Scientist: The target is an SMI1 / KNR4 family protein from Flavobacteriales, possibly a single domain of it: MKFKSNVQTQFEKAGWFENRNIETALNQKINNFGELPNHLKEFLIFYGDLVIEDCKPYKSDVVNTLNTKIDFLKNNVSANLPFPGIYYKVGYFYPDHYMIYTDLKSSVYLVGDSYFKMNTIFIKGIENLIEDNWDQCLEWNPDTKEWVKEY

The starting design is a 72-residue minibinder: ETPDEDAERREELRKKLARLERRQARAERNLRAYEARGGKPSPDPFAFTPESMQYLADVIDMIVYIRRELAE

In silico complex, binder last:
């Protein structure tokens, strides 16, 4: 799994390197690691347990941090979300304060005081977070129970 | 930074500001409902919780920062 060049550089700054593999630590610390979706296992093995700083719009000082530290993922069971499905934790996004989830179809969700679907393609959803790109993002409207462009 | 790059950055900041302002308005409505319940839990998954107070404060800090940046 590789990201586009500018996103890959952010992972490198956070401590990613070619052939990085933390599978042993993941198996020891995540109770159900072997049962996670394949795209999530792959992501966590190579890019997990990192803190990716400077997730921001072009040359801005307004930044988020993508946190994939194992401590957020220890009990990675499906969350009770207002929309149906089975969801797995990916990481934490702050200071926006969203838990990041994925599903069996590889979508990327943000869950907190609001619910967003960032992208239906896992790699692109992670790239969207690191770039602070919300152009394809949908928001859950709890009144109509629909994903909408703007709520 | 070129003038075109500055204009692009400011447009992205305005988009982020609008998103955060909608989030603030929703969080403040939920805070009022939380206070009306006397701080008791709700079955609503969007309900305000004690943890939500720090999250709202962080949203407000980001809004203040962006407004200041756009005013410059």
């Amino acid at each position: 799994m590789k990201f586009k060049s500018n996103v890959q550089t952010q992972f490198e700054k956070a401590g990613w390197f070619e052939n990085r593999n933390i599978e042993t630590a993941l198996n020891q610390k995540i109770n159900n690691f072997g049962e996670l979706p394949n795209h999530l296992k792959e992501f966590l093995i190579f890019y997990g347990d990192l803190v990716i700083e400077d997730c921001k719009p072009y040359k801005s000082d307004v930044v988020n941090t993508l946190n994939t530290k194992i401590d957020f993922l220890k009990n990675n069971v499906s969350a009770n979300l207002p929309f149906p499905g089975i969801y797995y934790k990916v990481g934490y996004f702050y200071p926006d304060h969203y838990m990041i989830y994925t599903d069996l179809k590889s979508s990327v969700y943000l869950v907190g005081d609001s619910y967003f679907k960032m992208n239906t393609i896992f790699i692109k959803g992670i790239e969207n977070l690191i770039e602070d790109n919300w152009d394809q993002c949908l928001e859950w409207n709890p009144d109509t129970k629909e994903w909408v462009k703007e709520y | 930074e070129t003038p075109d790059e500055d204009a692009e950055r400011r447009e992205e900041l305005r988009k982020k500001l609008a998103r955060l302002e909608r989030r603030q308005a929703r969080a403040e409505r939920n805070l009022r409902a939380y206070e009306a319940r006397g701080g008791k839990p709700s079955p609503d998954p969007f309900a305000f919780t004690p943890e939500s107070m720090q999250y709202l404060a962080d949203v407000i800090d980001m809004i203040v920062y962006i407004r200041r940046e756009l005013a410059e």

What does the site look like?

Colleague: It is mostly loops and strands, with acidic target residues such as Asp96, Asp113, Asp132 and Glu139 among aromatic ones such as Tyr58, Tyr98 and Trp134. The binder presents two helices and the loop between them. Every structure and binding verdict here comes from computation, with no measurement behind it.

Scientist: The first trial is p.Arg19Val in helix 1. The binder's Arg19 forms a salt bridge with target Asp132 and lies against Trp134. What happens?

Colleague: The variant ranks lower, and the model cannot place it on the target with confidence. Valine is short and uncharged, so it probably supplies neither the reach nor the charge pairing. The start remains the reference, the best design so far, on which each trial builds.

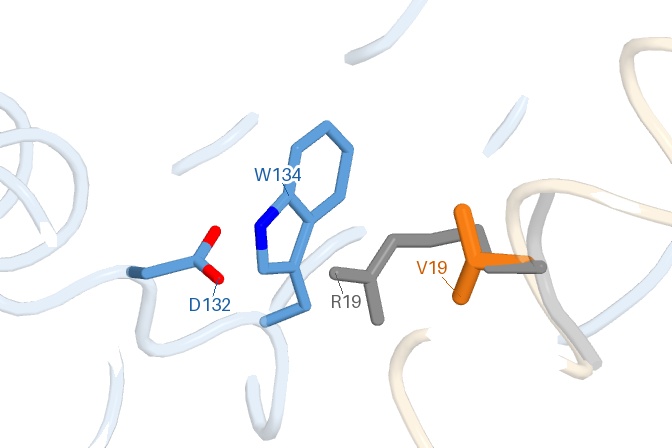
The p.Arg19Val variant is laid onto the earlier pose, with the old side chain gray, the new one orange, and target Asp132 and Trp134 blue. Throughout, dashed lines are the polar contacts of just the one model drawn; the discussion ignores those that don't recur across predictions.

Scientist: What about p.Arg23Glu? This helix 1 arginine pairs with target Asp96 and Asp113, and hydrogen-bonds to Tyr98 and the Asp96 backbone.

Colleague: It is less likely to bind, by the model, and again no reliable pose emerges. A carboxylate facing the target's aspartates would presumably turn attraction into repulsion.

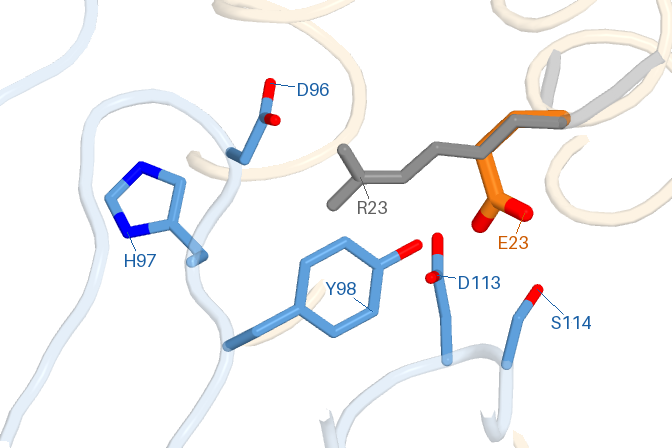
The p.Arg23Glu variant is laid onto the earlier pose beside target Asp96, Tyr98 and Asp113.

Scientist: In p.Glu12His, the original helix 1 glutamate only grazes target Pro57. How does histidine fare?

Colleague: It ranks far higher and becomes the reference. His12 rests against target Pro57, Tyr58 and Asp132, and hydrogen-bonds to that aspartate. The binder's Glu8 and Arg9 now meet target Tyr58, and its Lys16 bonds to target Asn64, though its Phe46 leaves target Trp140. The likely gain is a ring that both packs and bonds, replacing a negative charge near an acidic patch.

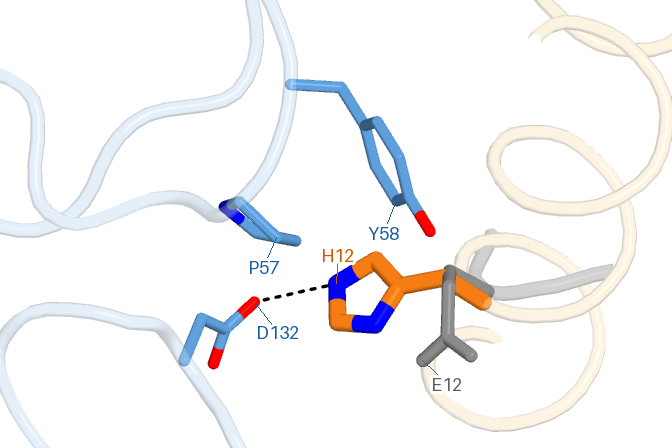
The p.Glu12His mutation is shown with target Pro57, Tyr58 and Asp132.

Scientist: Take p.Ala27Leu with p.Tyr55Val. Ala27 in helix 1 has no lasting contact, while Tyr55 in helix 2 leans on target His97.

Colleague: Predicted affinity is higher, and both mutations carry forward. Leu27 reaches target Asp113, and Val55 still touches His97. The binder's Lys16 loses its bond to target Asn64, and its Arg23 loses packing against target Asp96. Leucine may fill spare room, but neither mutation can be credited alone.

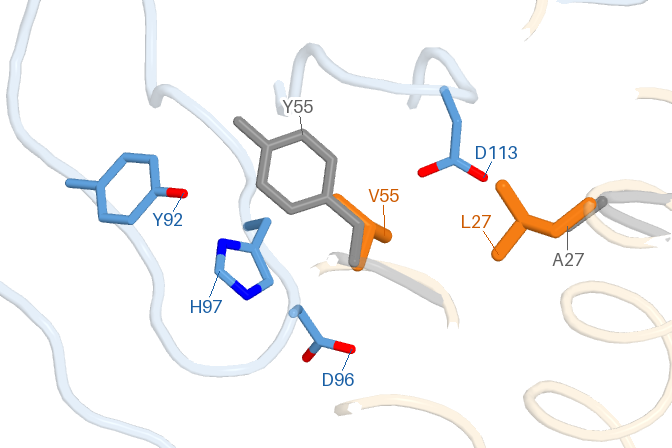
The p.Tyr55Val and p.Ala27Leu mutations appear with target Tyr92, Asp96, His97 and Asp113.

Scientist: And p.Glu8Phe with p.Glu69Gln? Glu8 in helix 1 lightly touches target Tyr58, and Glu69 in helix 2 skims target Lys59 and Ser60.

Colleague: The pair is predicted to be neutral, so the reference stays. Phe8 settles against target Pro57 and Gln69 brushes Asp61, while the binder's Met62 loses contact with the target's Val62. The packing gained may simply offset the packing lost.

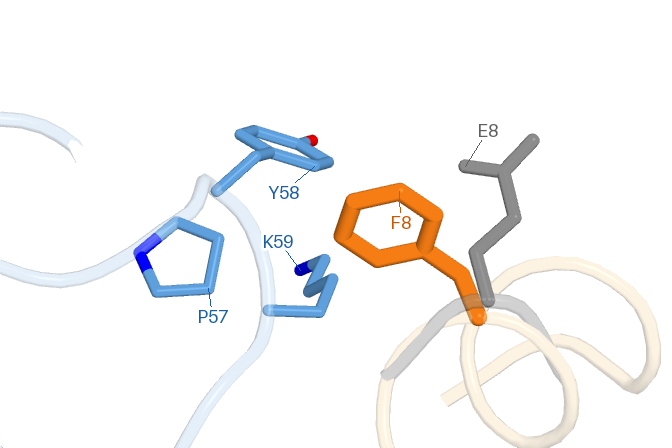
The p.Glu8Phe mutation is shown with target Pro57, Tyr58 and Lys59.

Scientist: Consider p.Arg26Lys with p.Tyr65Lys. Arg26 in helix 1 pairs with target Glu139, bonds to Ser114, and both touches Tyr151 and bonds to its backbone. Tyr65 in helix 2 sits against target Val62.

Colleague: Together they are predicted to be beneficial, giving a new reference. Lys26 keeps the Glu139 and Tyr151 interactions without the Ser114 bond, and Lys65 still meets Val62. The binder's Lys16 now packs against target Asp132, and its Glu69 bonds to the backbone of target Asp61, despite their like charges. Extra positive charge may suit this acidic site, though the mutations' shares are unresolved.

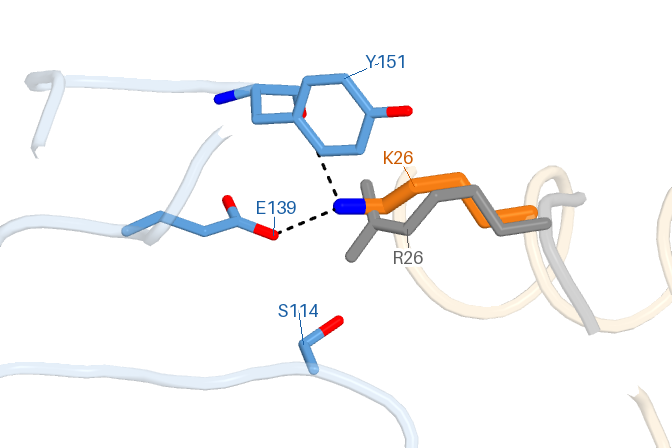
The p.Arg26Lys mutation appears with target Ser114, Glu139 and Tyr151.

Scientist: What of p.Arg23Val with p.Glu69Thr? Arg23 engages target Asp96, Tyr98 and Asp113, while Glu69 bonds to target Ser60 and the Asp61 backbone.

Colleague: This variant ranks far lower. Val23 scarcely reaches Tyr98, and Thr69 only grazes Asp61. The binder's Arg19 picks up a salt bridge to target Asp96, apparently without compensating. Losing the Arg23 network is the likelier cause, given the glutamate result there, but this trial does not isolate it.

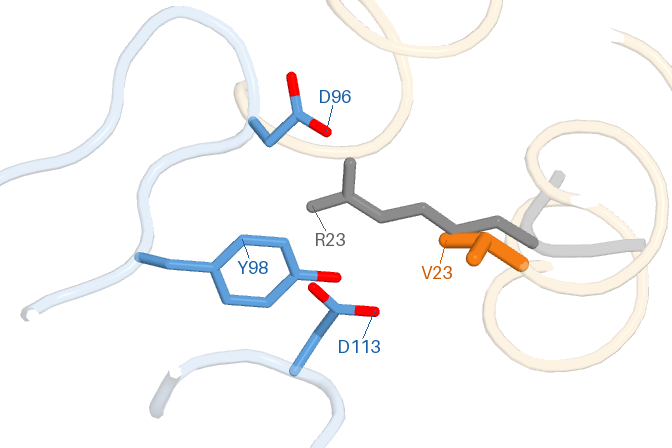
The p.Arg23Val mutation is shown with target Asp96, Tyr98 and Asp113.

Scientist: In p.Leu27Tyr with p.Ile66Met, the leucine lies against target Asp113 and the helix 2 isoleucine against target Val62. What is the result?

Colleague: The combination is predicted to be strongly damaging. Both new side chains keep those partners, but the binder's Lys26 loses its packing and backbone bond with target Tyr151. The bulky tyrosine might shift its neighbor, although methionine could also contribute.

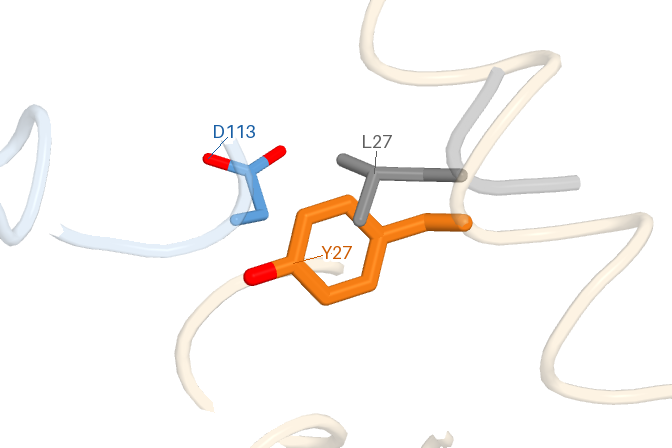
The p.Leu27Tyr mutation appears beside target Asp113.

Scientist: Suppose p.Leu27Tyr comes with p.Arg9Met instead. Arg9 in helix 1 rests on target Tyr58, and Leu27 on target Asp113.

Colleague: Predicted affinity is much lower. Met9 and Tyr27 keep the same partners, and the binder's Lys16 shifts its packing from target Asp132 to Val62. Binder Lys26 holds on to target Tyr151 here, so that loss cannot explain both results. Tyr27 is the common suspect, but it is never tested alone, and the contacts give no clear reason.

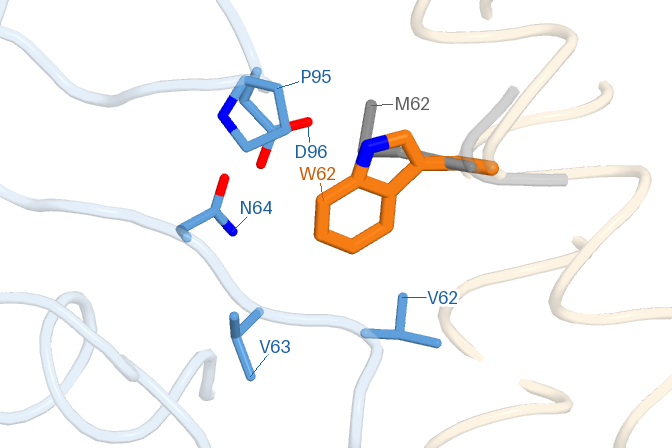
The p.Arg9Met mutation is shown with target Tyr58 and Lys59.

Scientist: How about p.Met62Trp with p.Glu69Arg? The binder's Met62 in helix 2 touches target Val62, Pro95 and Asp96. Glu69 bonds to target Ser60 and the Asp61 backbone.

Colleague: The model finds this one less likely to bind. Trp62 keeps target Val62 and Pro95 but loses Asp96, and Arg69 trades the hydrogen bonds for a salt bridge with Asp61. A rigid indole may fit less well than flexible methionine, though either mutation could be responsible. An added salt bridge does not guarantee a gain.

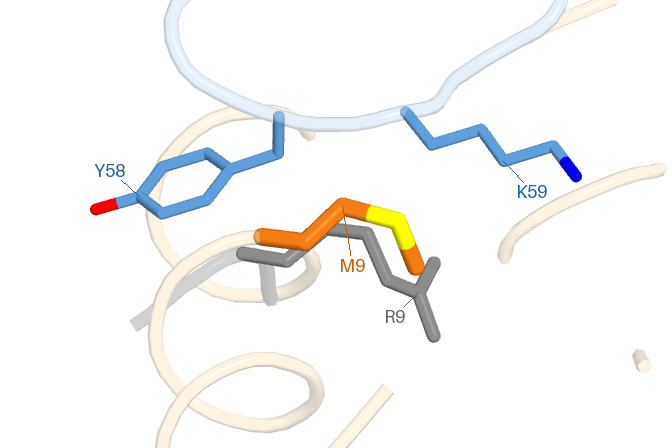
The p.Met62Trp mutation appears with target Val62, Asn64, Pro95 and Asp96.

Scientist: Next is p.Phe46Met with p.Lys65Leu. Phe46, in the binder's loop, contacts target Asp113, Tyr115 and Pro142, and Lys65 contacts target Val62.

Colleague: They are predicted to be tolerated, with no gain, so neither is kept. Met46 retains Tyr115 and Pro142, and Leu65 retains Val62. This suggests that neither a ring at binder position 46 nor a charge at 65 is essential.

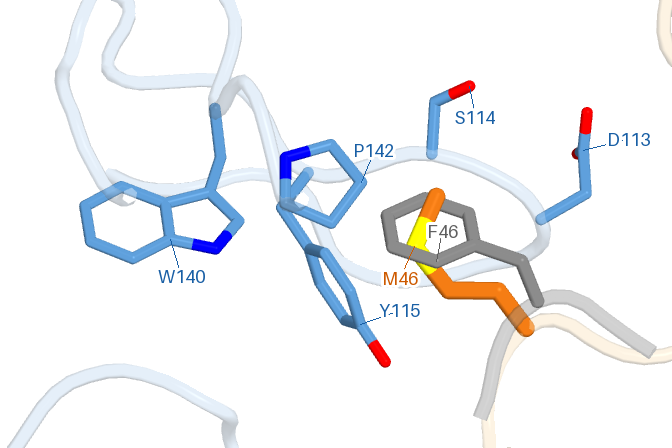
The p.Phe46Met mutation is shown with target Asp113, Tyr115 and Pro142.

Scientist: What does p.Gln54Ser do? The helix 2 glutamine makes only glancing contact with target His97.

Colleague: It ranks about level with the reference, which stays. Serine touches His97 just as faintly, so the position probably contributes little.

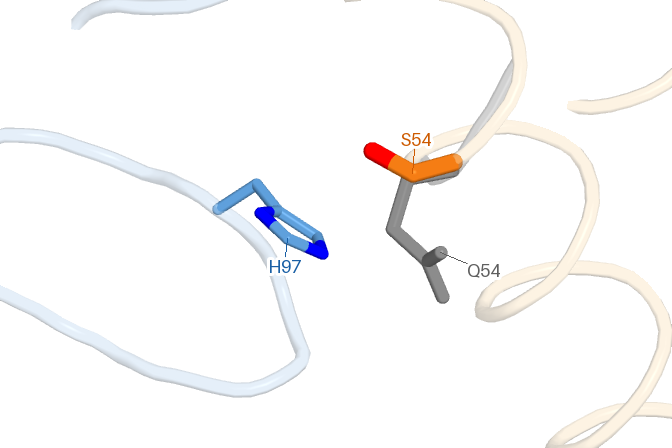
The p.Gln54Ser mutation appears beside target His97.

Scientist: And p.Arg19Glu, where the arginine pairs with target Asp132 and lies against Trp134?

Colleague: That is predicted to be severely deleterious. Glu19 makes no persistent contact with the target. Reversing the charge removes the salt bridge and probably adds repulsion from Asp132.

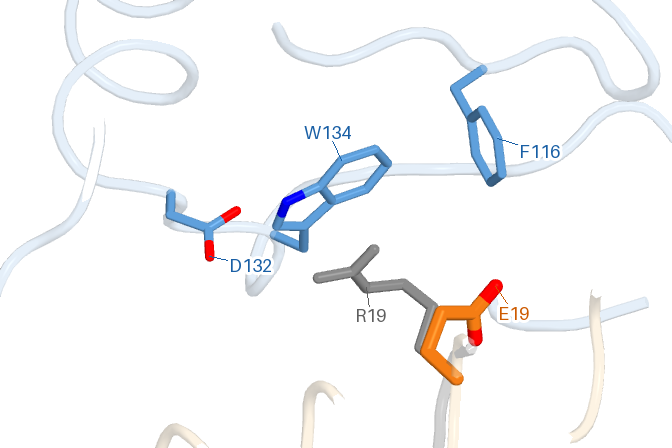
The p.Arg19Glu mutation is shown with target Phe116, Asp132 and Trp134.

Scientist: Take p.Arg22Asn with p.Val55Ser. Arg22 in helix 1 packs and forms a salt bridge with target Glu150, and Val55 touches target His97.

Colleague: The pair ranks lower. Asn22 loses Glu150 and merely brushes target Tyr151, while Ser55 stays against His97. The missing salt bridge is a plausible cause, though a smaller, polar residue at binder position 55 may also cost something.

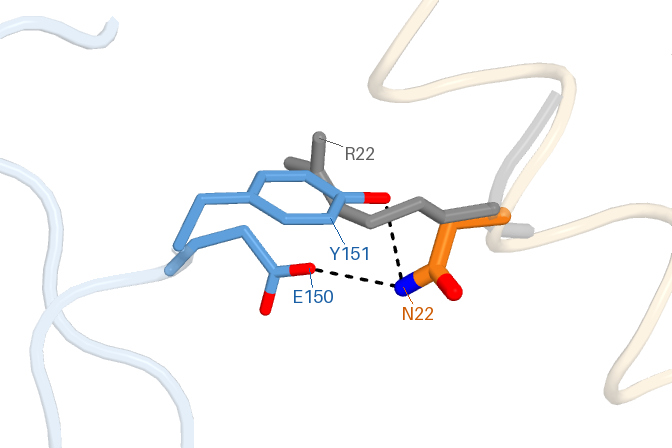
The p.Arg22Asn mutation appears with target Glu150 and Tyr151.

Scientist: What about p.Phe46Gln with p.Val55Ile? Phe46 sits against target Asp113, Tyr115 and Pro142, and Val55 against target His97.

Colleague: Predicted affinity is about the same, and the reference is unchanged. Gln46 touches Tyr115 and hydrogen-bonds to the Asp113 backbone, while Ile55 keeps His97. The polar bond may make up for lost packing.

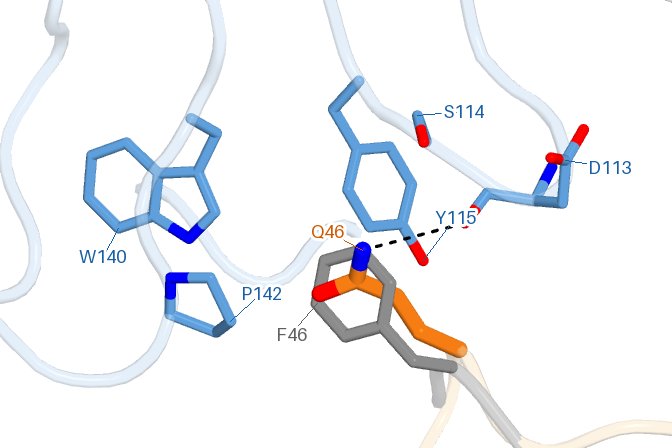
The p.Phe46Gln mutation is shown with target Asp113, Tyr115 and Pro142.

Scientist: Now p.Glu69Asn alone. The glutamate bonds to target Ser60 and the Asp61 backbone, close to that aspartate's negative charge.

Colleague: It is predicted to be neutral and is not carried forward. Asn69 has no stable target contact, so perhaps relief from repulsion balances the lost bonds. That also points toward binder positions 23 and 62 as the costly ones in their earlier pairings with position 69, without proving it.

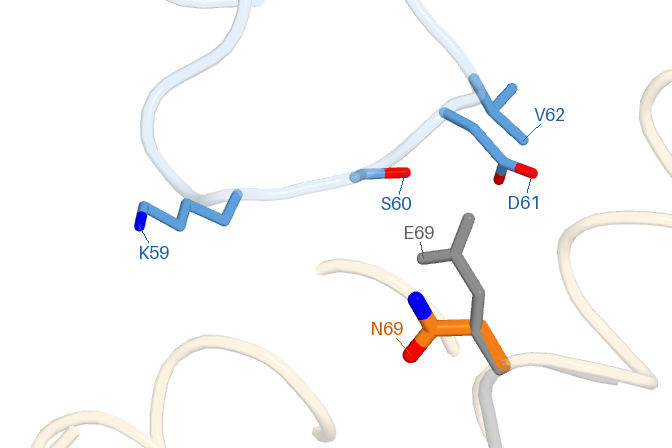
The p.Glu69Asn mutation appears with target Lys59, Ser60, Asp61 and Val62.

Scientist: In p.Lys26Leu, the lysine pairs with target Glu139, touches Tyr151 and bonds to its backbone. How does leucine compare?

Colleague: By the model, it is less likely to bind. Leu26 loses those partners and only skims target Asp113 and Ser114, and the binder's Arg22 stops packing against target Glu150. Since arginine and lysine both reach Glu139, a long, positive side chain seems to matter.

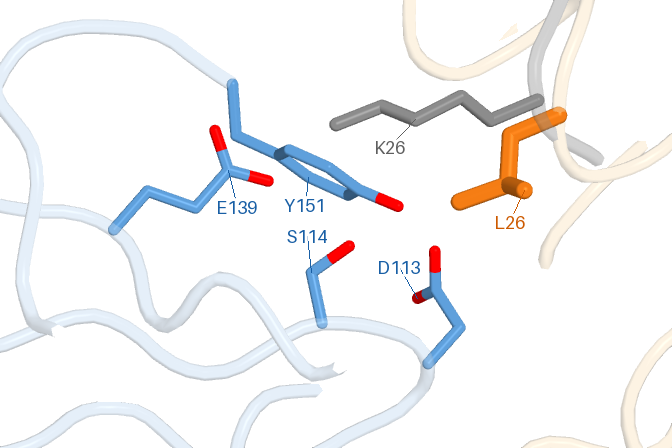
The p.Lys26Leu mutation is shown with target Asp113, Ser114, Glu139 and Tyr151.

Scientist: And p.Phe46Trp, replacing the ring that meets target Asp113, Tyr115 and Pro142?

Colleague: The ranking is essentially unchanged, as is the reference. Trp46 keeps Tyr115 and Pro142. Every residue tried here touches target Tyr115, which suggests an accommodating patch.

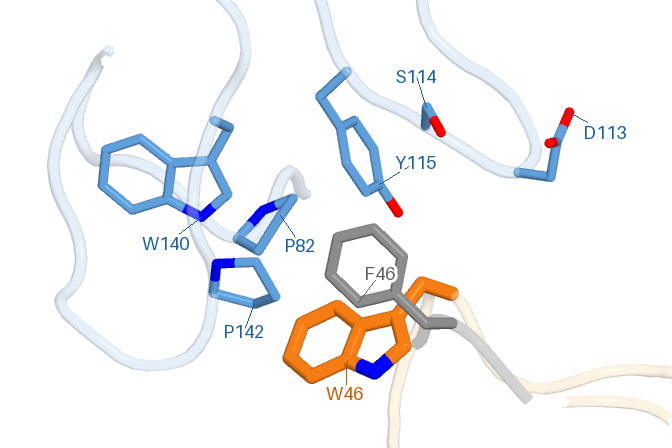
The p.Phe46Trp mutation appears with target Asp113, Tyr115, Trp140 and Pro142.

Scientist: What happens with p.Arg19Met, given the arginine's salt bridge to target Asp132 and its contact with Trp134?

Colleague: Predicted affinity is lower. Met19 lies against target Trp134 and Tyr151 but cannot pair with Asp132. The binder's Arg22 takes over target Tyr151 from its Lys26, and its Lys16 gains a salt bridge to target Asp96. Alongside the valine and glutamate results, this suggests that position 19 needs positive charge as well as packing.

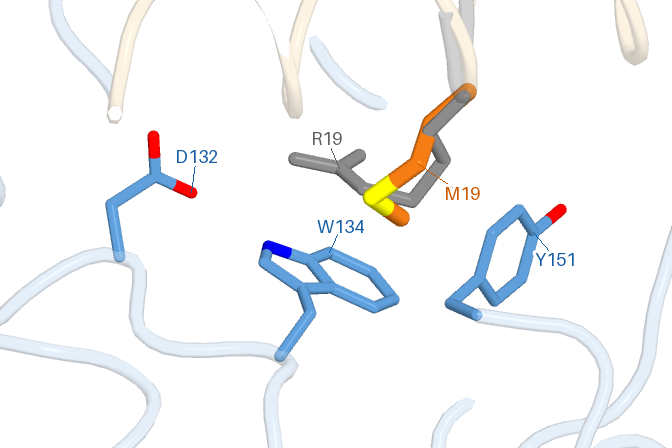
The p.Arg19Met mutation is shown with target Asp132, Trp134 and Tyr151.

Scientist: Which design is best overall?

Colleague: The one carrying p.Glu12His, p.Arg26Lys, p.Ala27Leu, p.Tyr55Val and p.Tyr65Lys. It ranks far higher than the start, and its interface is predicted with confidence. Its sequence is: ETPDEDAERREHLRKKLARLERRQAKLERNLRAYEARGGKPSPDPFAFTPESMQVLADVIDMIVKIRRELAE

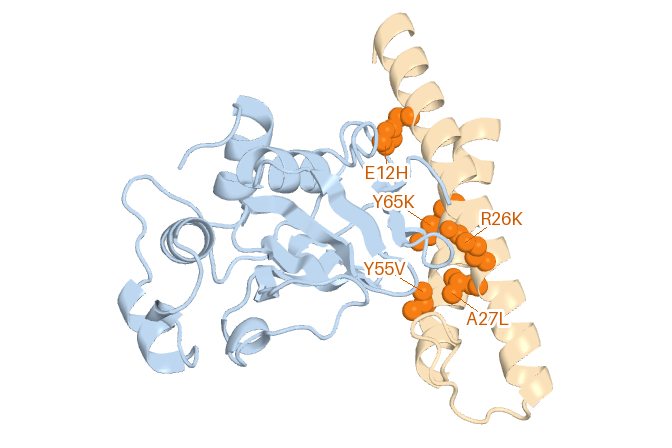
The whole final complex shows the target in pale blue and the binder in pale orange, with side chains that differ from the start as orange spheres.

Scientist: So what does this target want from a binder?

Colleague: The predictions favor long, positive side chains along helix 1, facing the target's acids: Arg19 to target Asp132, Arg23 to target Asp96 and Asp113, Lys26 to target Glu139, and probably Arg22 to target Glu150. They also favor histidine at position 12, the clearest single gain, packing against target Pro57 and Tyr58 while bonding to Asp132.

Around these, they favor moderately sized nonpolar residues, though the evidence comes from paired mutations: Leu27 by target Asp113, Val55 by target His97, and Met62 and Ile66 by target Val62. Binder positions 8, 46, 54, 65 and 69 appear more permissive. The predictions argue against acidic or uncharged replacements at 19 and 23, against losing the charge at 26, and, less certainly, against bulky aromatics at 27 and 62.